# Side-chain changes in a minibinder against a bacterial DinB-like protein

The site on this bacterial DinB-like domain-containing protein posed a problem of mixed charge. A binder had to face both an acidic stretch and an arginine-rich strand and loop, while accommodating histidine and aromatic side chains. All structures and binding outcomes described here were computed predictions, not measurements.

Target sequence: MTKKHLDVKPAKGTDPQLGMLTAMLEDGTREWREELGEVPDDAVVWQPFPNGHSIGAILLHIADVEVHWIETVAAGKPRSPEELKLFLSDETDQEAVQWPKPPARPLLYYFELHNGVRQRTLKTLKQFNNPEQISARQRRDGSSWEFTLRWILHHVITHEAYHGGQAVLLSLEYSRRKST

Starting minibinder, 93 residues: SLEEAIEELRRVALETVRRGESLDDPAVRRRLNRALGRMQRRLAGPEASTQALAVIEGIAAEARARGLDPEQVDAVEDFLFDRFLAYNTGGPW

Predicted structure:
């Protein structure tokens, strides 16, 4: 009987640190999606709390933030107006934690949207070989707010994990309410 | 468009200053943050932060030229700069 083996192997064809972060990004997605399991269609768009969010809205947000940091901040690529509409990007209100109502679609629809973003992320990351590469945002006083590529990948990883946990909690609450 | 987003930000920011609205009010912060986010999502490349700074500084300069309350101008300008940086880090919400 084959022993279960869990590992995070650095992705090939890039700097070892970037390869490791890439592998961590992929395994992080695998982990929370496996814990989420199957989600009934009505649970995907269920938003049980005022000013709260649903699993579908979380997945749009996860995808949106990944594009922002990888494609726009790190690679300098402008956002697609069509994709801003698709991800409801202008409707997310970070100040008030207001989340848009996502389209009534199965979980697979949202996974495929994020899978598409992830494939672009993997392709984009192959363009880089320096984990200390700086993306800068200039401040008012003439100084710079600087982000290393290593930090950007770390942030995308932890942001997804945070929201993945929220999605799992929503799924568990939906199941709890349905059995009572 | 980027141009429409910049004009919306300018309008919302100047009105906030003109009316003396408090940044302690979540509705005021929400309007400013939404307008800023629309501009920011349409910026890209190495010039993005320089362009955002120029827009924010231009709004503040216009407000000062109109004789609007300098403390209110400073507060709104500082809020927009801080949110520009915060938006780039994403959020856990």
């Amino acid at each position: 009987m084959t022993k279960k083996h869990l590992d995070v192997k650095p992705a090939k064809g890039t700097d070892p640190q970037l390869g490791m972060l890439t592998a961590m990004l992929e395994d992080g997605t695998r982990e929370w999606r496996e814990e989420l399991g199957e989600v009934p269609d009505d649970a995907v768009v269920w938003q049980p709390f005022p000013n709260g969010h649903s699993i579908g809205a979380i997945l749009l947000h996860i995808a949106d933030v990944e594009v922002h940091w990888i494609e726009t901040v790190a690679a300098g690529k402008p956002r697609s107006p069509e994709e801003l509409k698709l991800f409801l990007s202008d409707e997310t209100d970070q100040e008030a934690v207001q989340w848009p109502k996502p389209p009534a679609r199965p979980l697979l629809y949202y996974f495929e949207l994020h899978n598409g973003v992830r494939q672009r992320t993997l392709k984009t990351l192959k363009q880089f070989n320096n984990p200390e590469q700086i993306s800068a945002r200039q401040r008012r006083d003439g100084s710079s707010w600087e982000f290393t590529l290593r930090w950007i990948l770390h942030h995308v990883i932890t942001h997804e994990a945070y929201h993945g946990g929220q999605a799992v909690l929503l799924s568990l609450e939906y199941s709890r309410r349905k059995s009572t | 468009s980027l141009e429409e987003a910049i004009e919306e930000l300018r309008r919302v920011a100047l009105e906030t200053v003109r009316r003396g609205e408090s940044l302690d009010d979540p509705a005021v912060r929400r309007r400013l943050n939404r307008a800023l986010g629309r501009m920011q999502r349409r910026l890209a490349g190495p010039e993005a932060s320089t362009q955002a700074l120029a827009v924010i500084e231009g709004i503040a300069a216009e407000a000062r030229a109109r004789g609007l309350d300098p403390e209110q101008v400073d507060a709104v300008e500082d809020f927009l700069f801080d949110r520009f940086l915060a938006y780039n880090t994403g959020g856990p919400w």

Initially, arginines on binder helix 2 met target D90, D93 and E95, while helices 3 and 4 lay against target R137 to R140. Each variant placed two mutations in the binder and was compared with the best design so far, from which it was made.

(1) The G45N/S49Y variant was severely impaired in predicted binding. Binder G45, in a loop, had grazed target G76, while S49 on helix 3 had rested against target R137 and Q138, hydrogen-bonding to the latter's backbone. No reliable pose emerged. Tyrosine may have been too bulky, but either mutation could have been responsible.

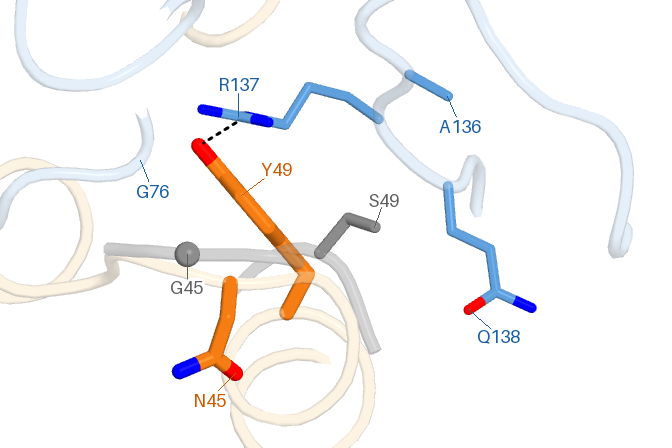
Binder S49Y and G45N near target G76, R137 and Q138, with old side chains gray, new ones orange and target residues blue. Dashes in these pictures mark polar contacts in a single prediction; some don't hold up in repeat predictions, and the text doesn't count them.

(2) L85D with G91I appeared favorable to modelled binding. On helix 4, L85 had lain against target R139 and W145; aspartate instead formed a salt bridge with target R140 and hydrogen-bonded to its backbone. Loop residue I91 gained a hydrogen bond from its backbone to target Q94. An acid plausibly suited the nearby arginines, although the two effects were not separated. Both mutations were carried forward.

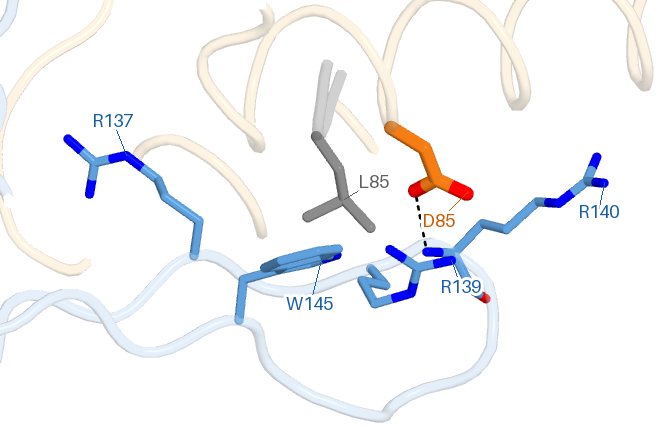
Binder L85D with target R137, R139, R140 and W145.

(3) The R42M/N88W variant was expected to bind more weakly than the best design so far. On helix 2, R42 had touched target L84 and paired with target D90, whereas methionine met only target P81. On helix 4, W88 kept target R137 and added H68, which perhaps failed to offset the lost salt bridge.

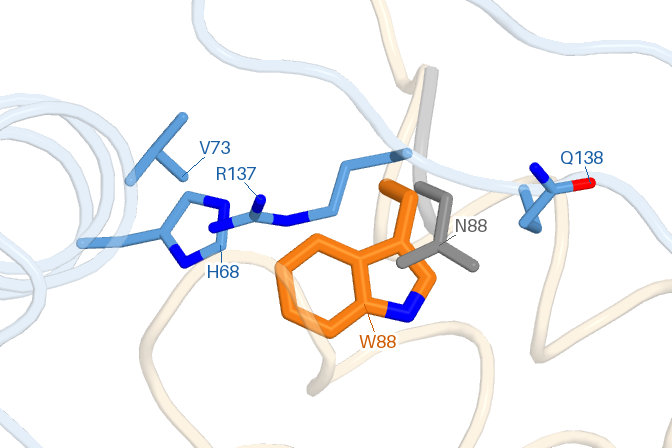
Binder N88W with target H68, V73, R137 and Q138.

(4) The computed outcome for A44K/Y87F was negative for binding. Loop residue 44 touched target P78 as either alanine or lysine. On helix 4, position 87 lost its hydroxyl and its steady contact with target H68, and binder D85 lost its salt bridge to target R140. Either loss may have mattered.

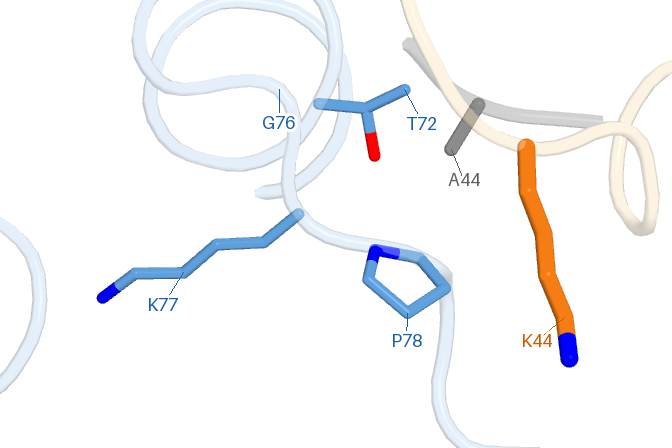
Binder A44K with target G76, K77 and P78.

(5) With R29L and L53F, the modelled complex seemed about as tightly bound. On helix 2, leucine gave up only a marginal contact with target E95. On helix 3, phenylalanine lay against target R139 and R140 instead of Q138 and R140, apparently an even exchange. Neither mutation was kept.

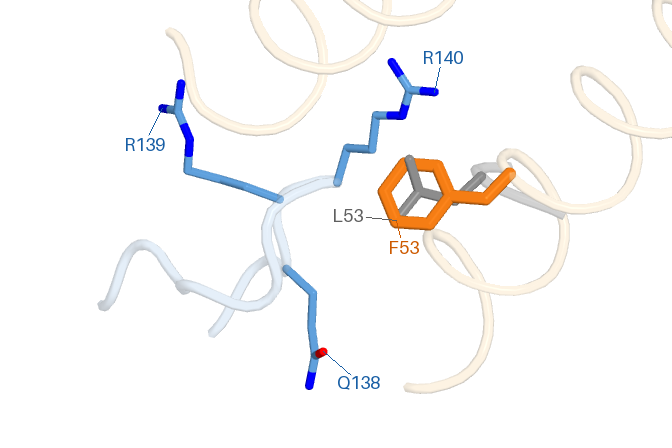
Binder L53F with target Q138, R139 and R140.

(6) Predicted binding of the R34N/S49V variant was greatly impaired. R34 on helix 2 had only brushed target D90 and E91, while S49 had hydrogen-bonded to the target Q138 backbone. Valine is branched and lacks a hydroxyl, a possible cause, but the binder could not be placed with confidence.

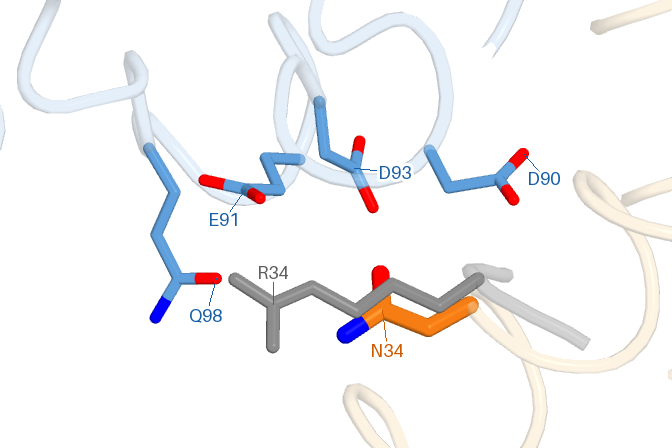
Binder R34N with target D90, E91 and D93.

(7) L43I with S49K appeared highly unfavorable to predicted binding. Loop residue L43 had scarcely reached target T72, and binder S49 had sat against target Q138. A long, positive lysine near target R137 might have been repelled, though no dependable pose was available to show this.

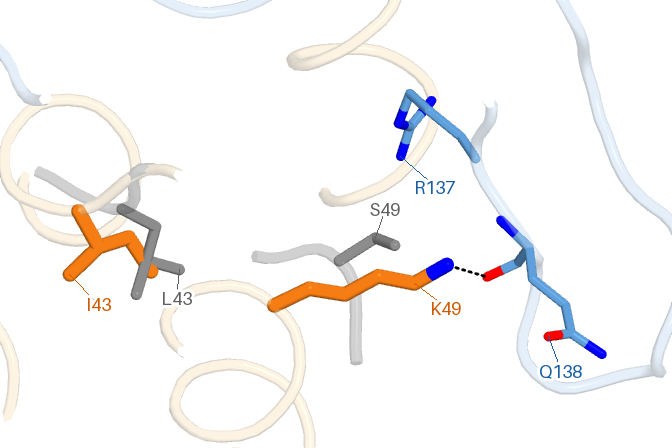
Binder S49K and L43I with target R137 and Q138.

(8) The E57R/P92A variant was expected to bind more strongly than the best design so far. On helix 3, E57 had lacked a steady partner, whereas arginine hydrogen-bonded to the target R140 backbone. Loop residue 92 left target H155 and lightly touched Q94. The new bond or a more flexible loop could have helped. Both mutations were carried forward.

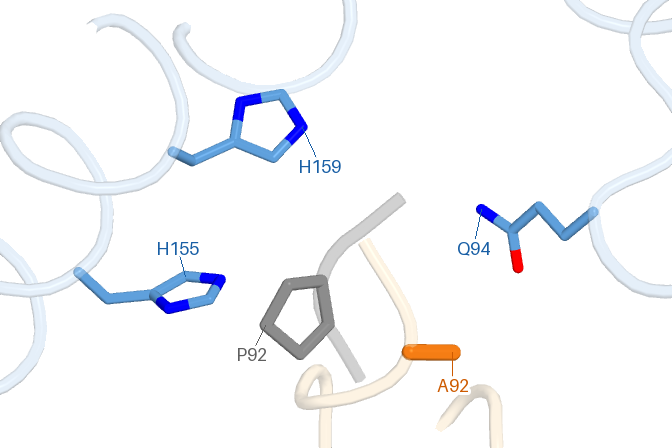
Binder P92A with target Q94, H155 and H159.

(9) For R38H/D82Q, the computed effect on binding was strongly negative. On helix 2, histidine still touched target D90 but lost arginine's salt bridge. On helix 4, glutamine gave up the pairing with target R140. Removing a charge pair from each side of the site probably explained the decline.

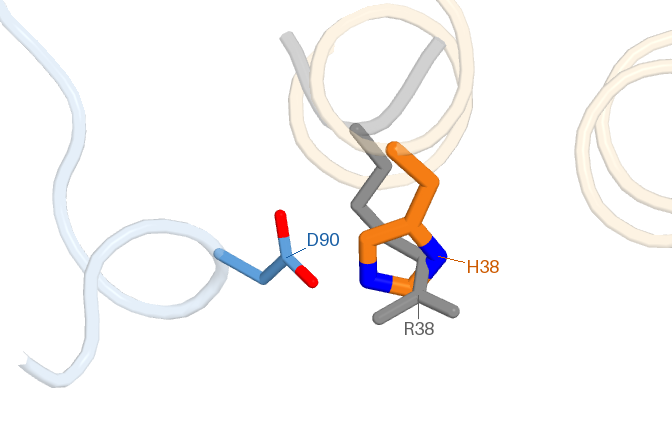
Binder R38H with target D90.

(10) With R29N and L53Y, the modelled complex seemed far more loosely bound. Asparagine lost the salt bridge that R29 by then made to target E95. Tyrosine hydrogen-bonded to the target backbone at Q138 and R140, but binder R57 lost its own bond there, suggesting that the new contacts displaced useful ones.

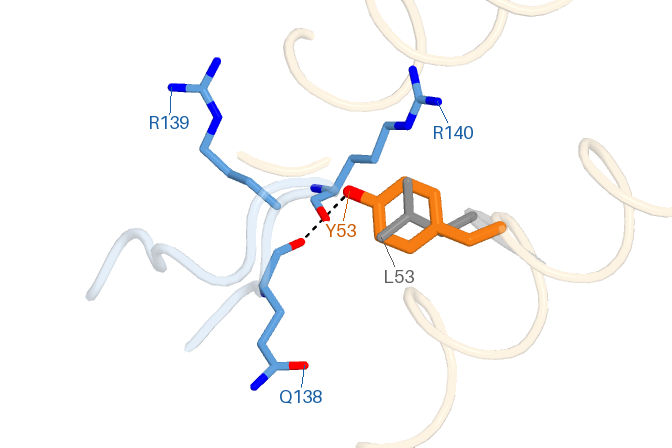
Binder L53Y with target Q138, R139 and R140.

(11) The V55T/L68E variant was impaired in predicted binding. Neither position, on helix 3 and in a loop respectively, steadily touched the target before or after, so direct contacts offered no explanation. Making two hydrophobic residues polar may have disturbed the binder's fold.

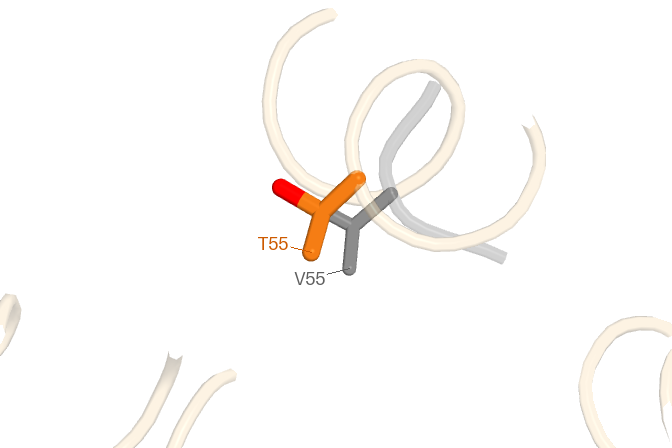
Binder V55T, with no target residue close enough to draw.

(12) R34V with D82N appeared unfavorable to modelled binding. Valine only grazed target D90, whose backbone had accepted a hydrogen bond from R34. Asparagine reduced the salt bridge with target R140 to a hydrogen bond. As in variant 9, the charge at binder position 82 may have mattered, although it was never changed alone.

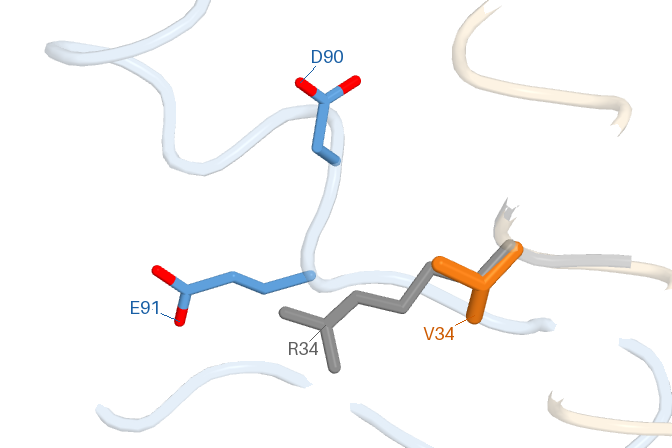
Binder R34V with target D90 and E91.

(13) The R30F/F79W variant was expected to bind more weakly than the best design so far. On helix 2, position 30 moved from target A96 to D93 and Q98. On helix 4, tryptophan lost the contact F79 had made with target E95, and binder R29 lost its salt bridge to the same residue. Disengagement from that glutamate was a plausible cause.

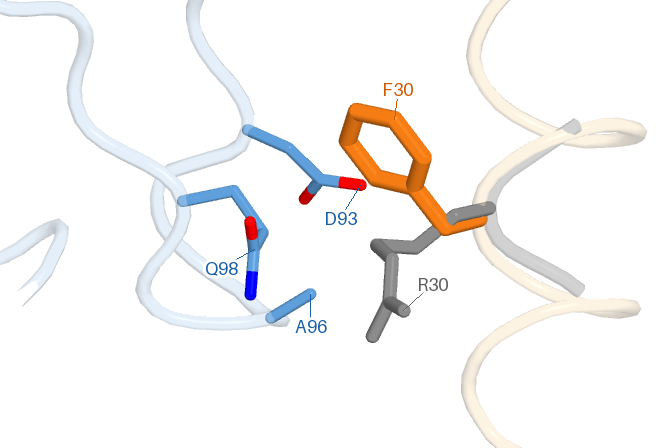
Binder R30F with target D93, A96 and Q98.

(14) The computed outcome for R42Q/F84Y was negative for binding. Glutamine surrendered the contact with target L84 and the salt bridge to target D90. On helix 4, tyrosine stayed against target Q138 and R139 and added a hydrogen bond to the Q138 backbone. As in variant 3, losing binder R42 may have outweighed a gain elsewhere.

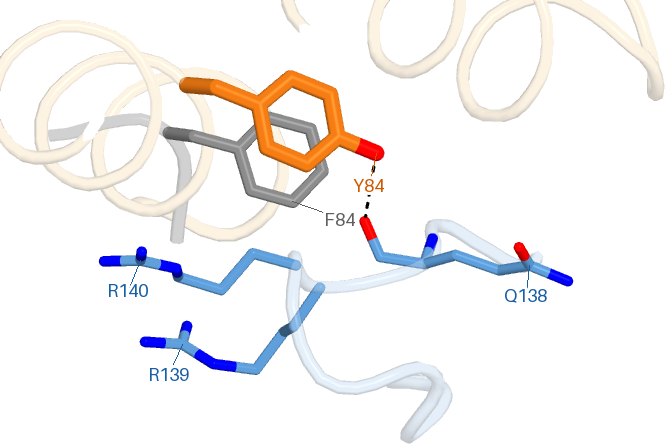
Binder F84Y with target Q138, R139 and R140.

(15) With R29N and S49D, the modelled complex seemed about as tightly bound. Asparagine again lost target E95, while aspartate preserved serine's hydrogen bond to the target Q138 backbone and added a salt bridge to target R137. The effects may have cancelled, or both may have been small. Neither mutation was kept.

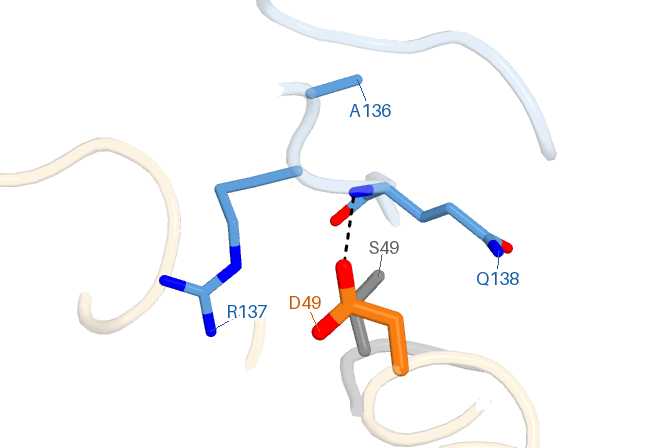
Binder S49D with target A136, R137 and Q138.

(16) Predicted binding of the F84E/Y87W variant was improved. Glutamate gave up phenylalanine's contacts with target Q138 and R139, and tryptophan replaced tyrosine against target H68. These contacts did not clearly explain the gain; a larger ring, or more negative charge near the target arginines, might have contributed. Both mutations were carried forward.

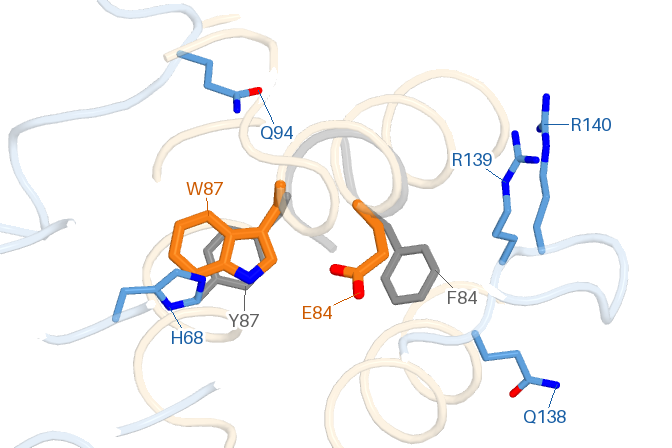
Binder Y87W and F84E with target H68, Q94, Q138, R139 and R140.

(17) R29I with W87D appeared highly unfavorable to modelled binding. Isoleucine lost the salt bridge to target E95, and aspartate left target H68, only skimming R137 and F147. Since variants 5 and 15 had tolerated replacing R29, loss of the aromatic ring was the likelier cause, though it was not isolated.

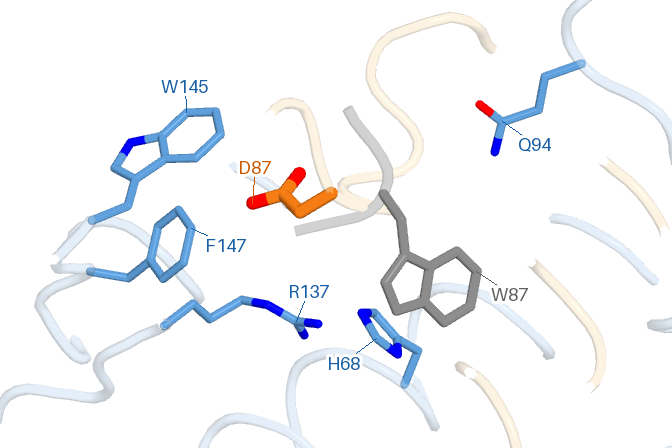
Binder W87D with target H68, R137, W145 and F147.

Variant 16 was the best design overall, carrying E57R, F84E, L85D, Y87W, G91I and P92A. Its predicted binding was far better than that of the starting design, and its interface was modelled with confidence.

Final sequence: SLEEAIEELRRVALETVRRGESLDDPAVRRRLNRALGRMQRRLAGPEASTQALAVIRGIAAEARARGLDPEQVDAVEDFLFDREDAWNTGIAW

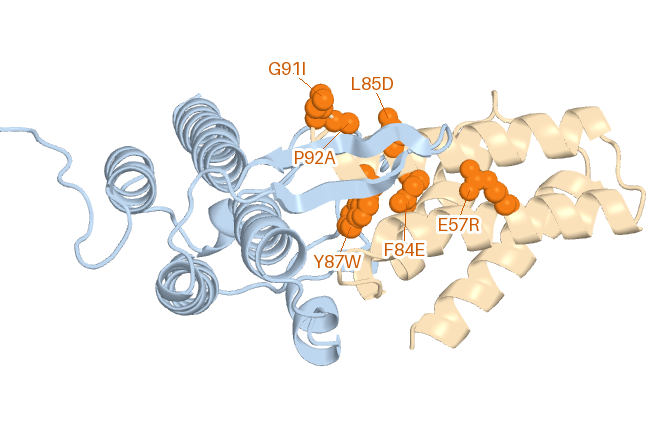
The final complex, with the target pale blue, the binder pale orange and side chains that differ from the start as orange spheres.

Because mutations came in pairs, preferences at single positions remained inferences. Overall, the predictions favored a binder that complemented both charged regions. Binder arginines at 34, 38, 41, 42 and 83 faced the target's acidic stretch, with R29 apparently more dispensable. Binder aspartates at 78, 82 and 85 paired with target R139 and R140, while binder R57 reached the target backbone there.

The predictions also favored a small polar or acidic residue at binder position 49, leucine or phenylalanine at 53, and tryptophan or tyrosine at 87 against target H68. They argued against bulky, branched or positive side chains at 49, against removing the charge at 38, 42 or 82, and against making the hydrophobic residues at 55 and 68 polar.